A phenylalanine surrounded by charged residues on a helix marks this site on the transcription elongation factor GreA from Neorickettsia sennetsu. The site continues across strands and loops that offer a patch of nonpolar side chains, and the binder is a 72-residue miniprotein. Every structure and outcome described here comes from a model's prediction, and none from an experiment.

Target sequence: MRKLPITREGYCKLQEELEKLVKVVKPSVVAAVAQARELGDLSENAEYHEARKEQSFVEGKIRELQLCLSEAEVIDVSQFTGERVKFGASVTLENMESKSVLIYQIVGNLESDIKEGKISVSSPIGKAVMNKEVGEIVEIDLPSGKKTYKILGVEFRQS

Starting binder: SFLDTLVDLKEDLRYYNYYENGSGYFSLSELKRAIEDYMEENGYDYDENIEDLDIFMELLDPSFLYDDDDDQ

Folding the sequences together gives this model.
């Protein structure tokens, strides 16, 4: 299957991000490149070269988001319930080695944000926990060796 | 934290690749090299930081990741 799952909320957020990039950010960086070009020798102009890097990044990100949104499959997770991990679940995990507890939300690849605790369904730990139930133990092969987690809880958005 | 640094290194690699290649795709080899170079330059010991490396790898999103072949 070539379509990429995403929540409705995630799809809307990415559309908003794309609109901002196209309507606000790109015009700003295009203007900055043009202004830097007029100020001096382009081959030795650090400001020009930095502006060009920003432009390349912004344009690349726009293309990336446009393609990803065109291939996205919105999954309605609002009715999901139970103790089995499904797309969109927030999963509470216990690291069996350290006994630490952590919570990750399983989201689409386009919505992942490690700093926010949103992990891709396609990541190693996302794959390992999908379709598992509370109480099950999963293993992941990592540079340090095998690491095990116990699923302590599964929650879905309440509203 | 070092995990936050690893996330930033991946995004920096994608930023560089947008500039050089017109695309934010990267290989696992490129990422590994960027991490190793950063650790060496800043004095991070591999064994002392292996736990954050494990976390980064278990959460690694394979989007925009491509496989190296032997000639790269």
């Amino acid at each position: 299957m070539r379509k990429l799952p995403i929540t409705r909320e995630g799809y809307c957020k990415l559309q908003e991000e794309l609109e901002k990039l196209v309507k606000v950010v790109k015009p700003s960086v295009v203007a900055a490149v043009a202004q830097a070009r007029e100020l001096g020798d382009l081959s030795e102009n650090a400001e020009y070269h930095e502006a060009r890097k920003e432009q390349s990044f912004v344009e690349g990100k726009i293309r990336e988001l446009q393609l990803c949104l065109s291939e996205a499959e919105v999954i309605d997770v609002s009715q999901f319930t139970g103790e089995r991990v499904k797309f969109g679940a927030s999963v509470t995990l216990e690291n069996m080695e350290s006994k630490s507890v952590l919570i990750y939300q399983i989201v689409g690849n386009l919505e992942s944000d490690i700093k926010e605790g949103k992990i891709s369904v396609s990541s190693p730990i996302g794959k390992a926990v999908m379709n598992k139930e509370v109480g099950e133990i999963v293993e992941i092969d990592l540079p340090s060796g095998k690491k095990t987690y116990k699923i302590l809880g599964v929650e879905f958005r309440q509203s | 934290s070092f995990l936050d640094t690893l996330v930033d290194l991946k995004e920096d690699l994608r930023y560089y690749n947008y500039y050089e290649n017109g695309s934010g795709y990267f290989s696992l080899s490129e990422l590994k090299r960027a991490i190793e170079d950063y650790m060496e330059e800043n004095g991070y010991d591999y064994d002392e930081n292996i736990e954050d490396l494990d976390i980064f790898m278990e959460l690694l999103d394979p989007s925009f990741l491509y496989d190296d072949d032997d000639d790269q």

The binder's first helix lies against that phenylalanine, target F57, and also reaches target I114 and K115. Its third helix meets target Y104, I119, I125, L142 and Y149, and the following loop runs past target N109 and S122. Each variant is made from the incumbent, the best design so far, and compared with it.

What does P62S do in the loop after the binder's third helix? It is predicted to be neutral. Proline rests against target S122, whereas serine hydrogen-bonds to that residue's side chain and backbone. Next door, binder S63 loses its hydrogen bond to target N109, so gains and losses may cancel. The starting design remains the incumbent.

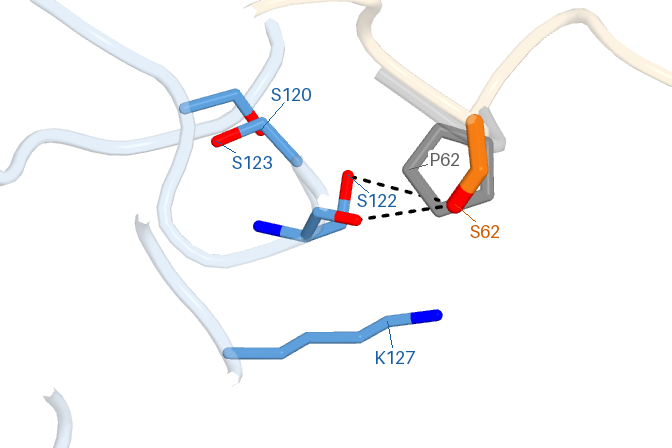
Binder P62S, with the old side chain in gray, the new one in orange, and target S120, S122, S123 and K127 in blue. These views use one predicted model apiece and draw its polar contacts as dashes; some don't hold up in repeat predictions, and the text doesn't count them.

How does L60S, in the same loop, compare? It ranks lower and is dropped. Neither side chain does more than graze the target near S123 and P124, but binder E58, D61 and P62 lose their packing against target I125, N109 and S122, respectively. Leucine may help shape the loop so that its neighbors can reach the surface.

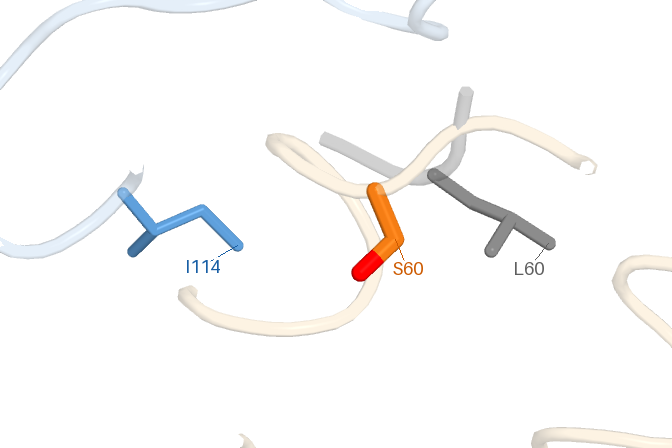
Binder L60S beside target I114.

What follows from E58L in the third helix? Predicted binding is stronger, and this variant becomes the incumbent. Leucine gives up glutamate's hydrogen bond to target Y149 but keeps the backbone hydrogen bond to target I125 and the packing against I125, L142 and Y149, adding I140. The likely benefit is removing a charge from largely nonpolar surroundings, where shedding its water is costly.

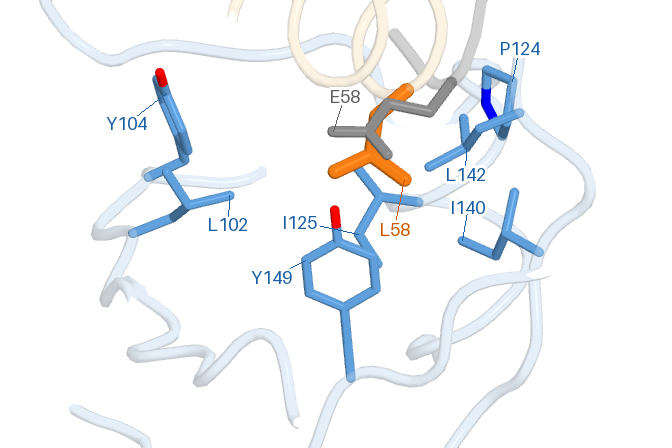
Binder E58L among target I125, I140, L142 and Y149.

What if D54L in the third helix accompanies the loop swaps L60I and F64Y? The combination is predicted to be deleterious and is discarded. Binder D54 hydrogen-bonds to the backbone and side chain of target S144; leucine cannot do so and leans on target K147. Binder position 60 stays peripheral, and tyrosine only brushes target E64, where phenylalanine packs. The lost hydrogen bonds are a plausible cause, though no swap is isolated.

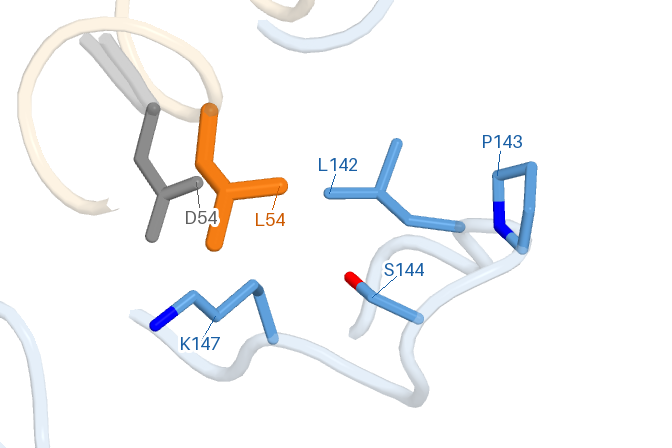
Binder D54L near target L142, P143, S144 and K147.

How do Y19R in the first helix and D61N in the loop fare together? The variant ranks far higher, and both swaps join L58 in the incumbent. Arginine preserves tyrosine's packing against target K53 and adds salt bridges to target E50 and E54. Asparagine stays against target S120 and hydrogen-bonds to target S112 and the backbone of N109; its amide can donate hydrogen bonds, as aspartate's carboxylate cannot. Both changes make chemical sense, and their shares of the gain cannot be separated.

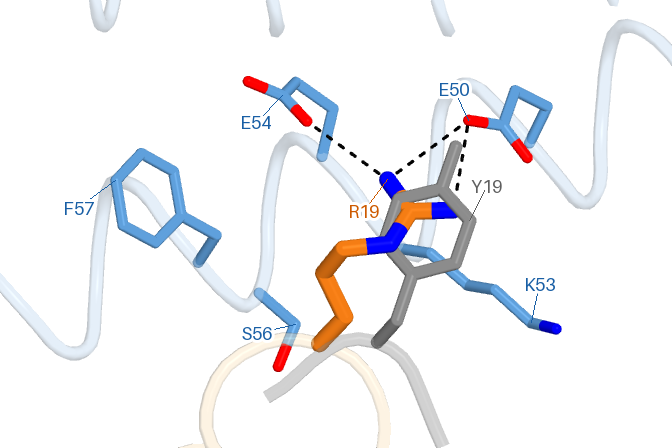
Binder Y19R with target E50, K53, E54, S56 and F57.

Does D4P, near the start of the first helix, change the ranking? It stays about level, and the incumbent is retained. Aspartate packs against target K115, which proline scarcely reaches, while binder L3 gains contact with target I114. Proline is often tolerated in a helix's first turn, which may apply here.

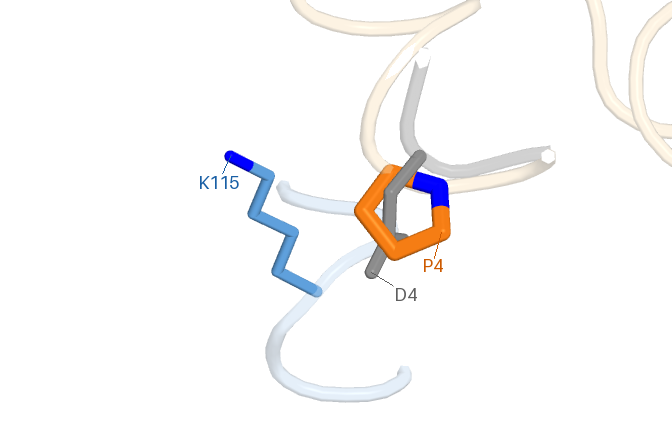
Binder D4P next to target K115.

What happens when D4P is paired with L58A? The pair is predicted to be neutral and is not kept. Alanine loses leucine's packing against target I125, I140 and Y149, yet holds on to target L142 and the backbone hydrogen bond with I125. Binder E51 gains hydrogen bonds to target S98 and S100. Either these compensate, or bulk at binder position 58 matters less than the absence of charge.

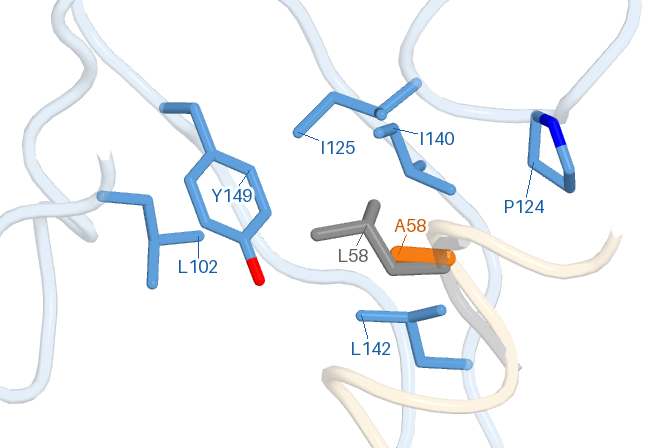
Binder L58A facing target I125, I140, L142 and Y149.

Where do D54Y and L59T, both in the third helix, leave the design? Predicted binding is weaker, so neither is adopted. Tyrosine lies against target S144 and K147 without aspartate's hydrogen bonds to S144. Threonine meets the same target residues as leucine, Y104, I114 and I119, but offers less nonpolar surface. Either swap could be responsible, although replacing binder D54 again coincides with a loss.

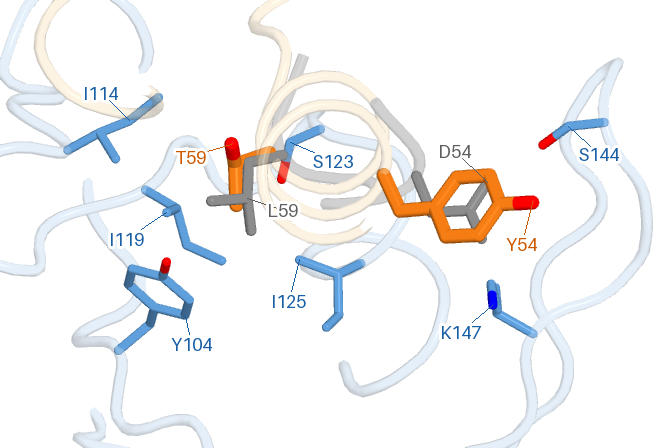
Binder L59T and D54Y with target Y104, I114, I119, S144 and K147.

What is the effect of G22Y, in the loop after the first helix? It ranks about the same, and glycine stays. The hydrogen bonds to target S56 and R63 come from the binder's backbone, so they can survive a change of side chain. The added ring settles against target S56 with no evident benefit.

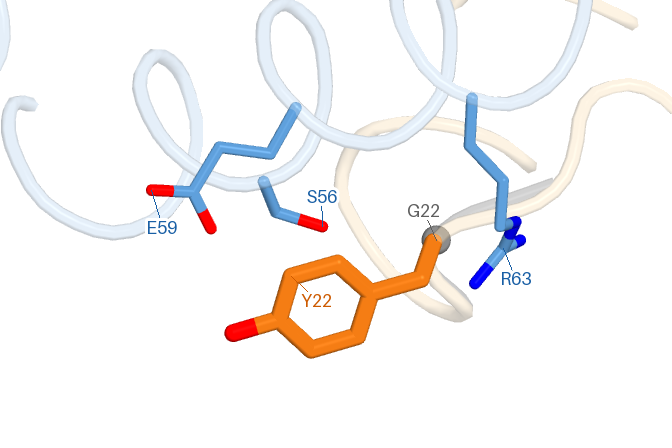
Binder G22Y near target S56, E59 and R63.

How does the third helix respond to L58M? Predicted binding is essentially unchanged, and the incumbent keeps leucine. Methionine retains the backbone hydrogen bond and packs against target I125 and Y149, though no longer against I140 or L142. This patch appears to accept nonpolar side chains of different shapes.

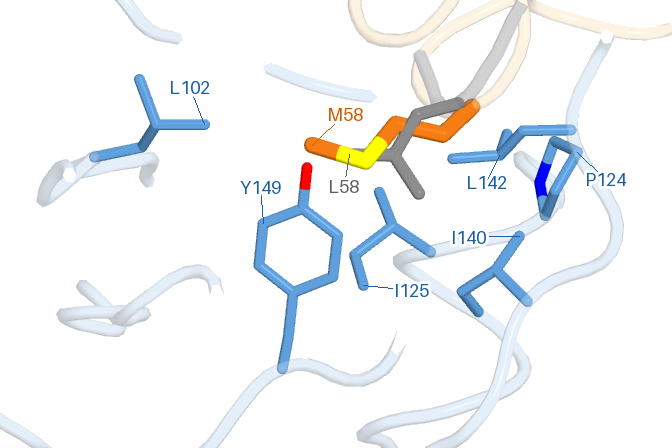
Binder L58M among target I125, I140, L142 and Y149.

What comes of combining D4Q in the first helix with I50D and I55Y in the third? The variant ranks far lower and is set aside. Glutamine still meets target K115, and tyrosine gains a hydrogen bond to target S100 and packing against L102. However, binder I50 rests on target P143 and S144, whereas aspartate finds no lasting contact, and binder V7 comes away from target I114 and K115. Lost nonpolar packing probably outweighs the gains, but no single swap can be blamed.

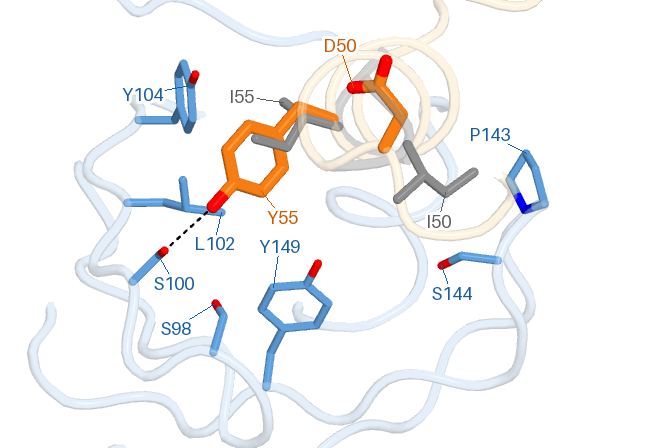
Binder I55Y and I50D with target S100, L102, P143 and S144.

What does the loop swap F64R do opposite target E64? It is predicted to destabilize the complex, so phenylalanine stays. Arginine forms a salt bridge with that glutamate but gives up the ring's packing against target E64 and L110. Binder Y18 and G22 also lose backbone hydrogen bonds to the target helix. A salt bridge competing with water may be too little compensation.

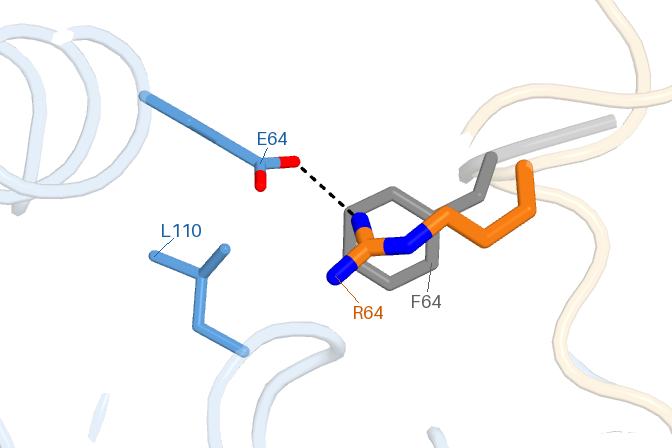
Binder F64R beside target E64 and L110.

How does L58E, which restores the starting residue, perform in the current incumbent? It ranks lower and is rejected. Glutamate hydrogen-bonds to target Y149 and even forms a salt bridge with target K147, but lacks leucine's packing against target I125 and I140. Since alanine also lacks that packing and is tolerated, the cost of partly burying a charge is the likelier explanation.

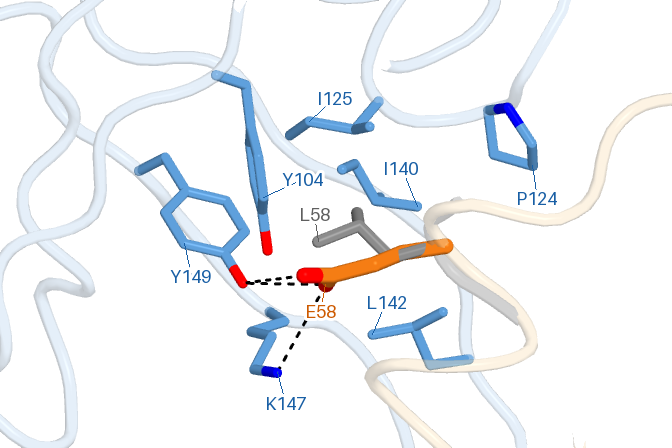
Binder L58E with target I125, I140, K147 and Y149.

What if tyrosines enter the first helix and the later loop, as V7Y and S63Y? Together they are predicted to be deleterious, and the incumbent stands. Binder Y63 trades serine's hydrogen bond to target N109 for one to E71, and spreads over target L4, C68, N109 and L110. Binder Y7 keeps valine's contact with target I114 but not K115, which also loses its packing with binder D4 and its salt bridge with D8. The disturbance there may outweigh the larger footprint in the loop.

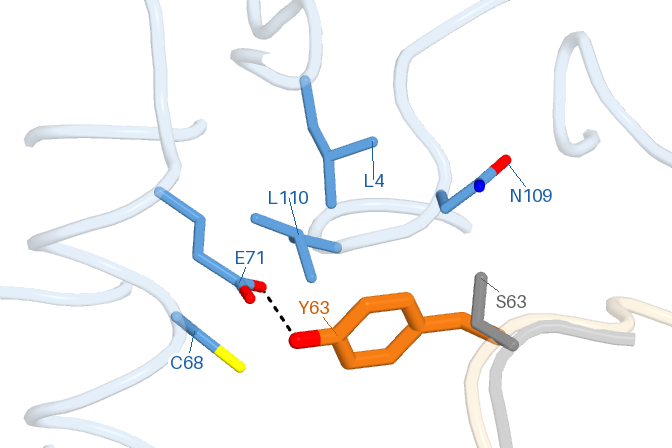
Binder S63Y among target L4, C68, E71, N109 and L110.

How does a variant with Y15P and R19Y in the first helix and I50E in the third compare? Predicted binding is far weaker, and none is carried forward. Proline still touches target F57 but loses tyrosine's hydrogen bond to target E54, and this deep in a helix it may distort the backbone. Binder Y19 hydrogen-bonds to target H49 but forfeits the salt bridges to target E50 and E54. Glutamate at binder position 50 keeps target S144 and loses P143. Any of these could contribute.

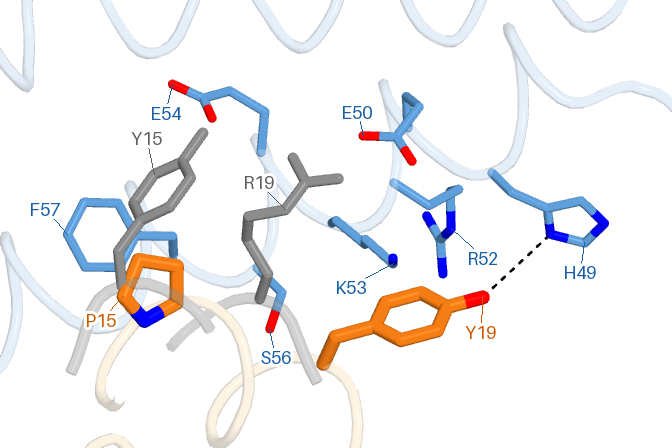
Binder R19Y and Y15P with target H49, E50, K53, E54 and F57.

What results from Y46R and L58M in the third helix, along with S63A in the loop? The variant ranks slightly higher and becomes the incumbent. Binder position 46 only skims target P143 before and after. Methionine packs against target I125, I140 and Y149 but not L142, and alanine gives up serine's hydrogen bond to target N109. Elsewhere, binder Y18, I55 and F64 gain packing against target E64, L102 and C68, respectively. Those gains also appear with the neutral L58M alone, so the contacts do not explain the small improvement.

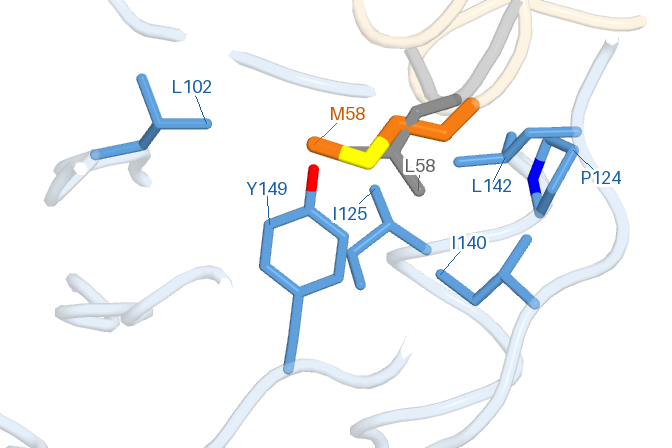
Binder L58M near target I125, I140, L142 and Y149.

What does M58A do in this incumbent? It is predicted to be neutral, and methionine is retained. Alanine exchanges packing against target I125, I140 and Y149 for contact with L142, while the backbone hydrogen bond to I125 persists. With no other swap involved, this supports the inference that binder position 58 needs little bulk.

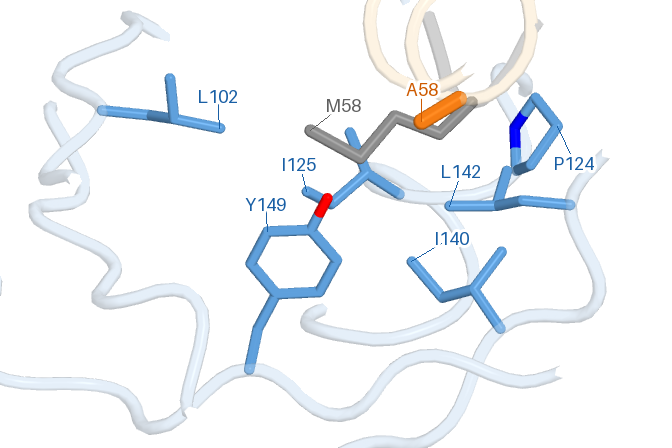
Binder M58A facing target I125, I140, L142 and Y149.

The best design overall carries Y19R, Y46R, E58M, D61N and S63A. It ranks far higher than the start, and its interface is predicted with confidence.

Final binder: SFLDTLVDLKEDLRYYNYRENGSGYFSLSELKRAIEDYMEENGYDRDENIEDLDIFMMLLNPAFLYDDDDDQ

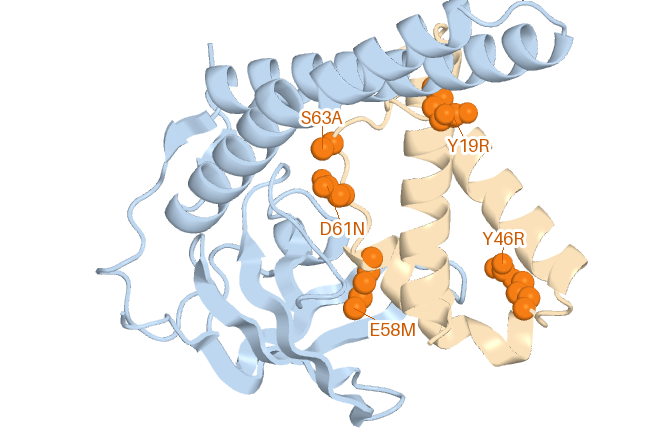
The final complex, with the target in pale blue, the binder in pale orange and the side chains that differ from the start as orange spheres.

Along the target's helix, the predictions favor aromatic packing flanked by complementary charges: binder Y15 and Y18 against target F57, binder R14 paired with target E64, and binder R19 with target E50 and E54. The largest predicted gain comes from R19 together with a neutral amide at binder position 61, facing target N109 and S112. Binder V7 and D8 hold the contact with target I114 and K115.

Across the strands and loops, the favored designs keep nonpolar side chains at binder positions 50, 55 and 59, leucine at 60, phenylalanine at 64, and an aspartate at 54 that hydrogen-bonds to target S144. Of these binder positions, only 60 and 64 are tested alone. Binder position 58 supplies a backbone hydrogen bond to target I125 and does about equally well with leucine, methionine or alanine, while positions 4, 22 and 62 each tolerate a single swap.

The predictions disfavor glutamate at binder position 58, serine at 60 and arginine at 64. Less certainly, since the evidence comes from combined swaps, they also argue against an acid at 50, a bulky replacement at 7 or 54, and proline deep in the first helix. On this surface, a new salt bridge is not expected to help if it puts a charge in the nonpolar patch or displaces good packing.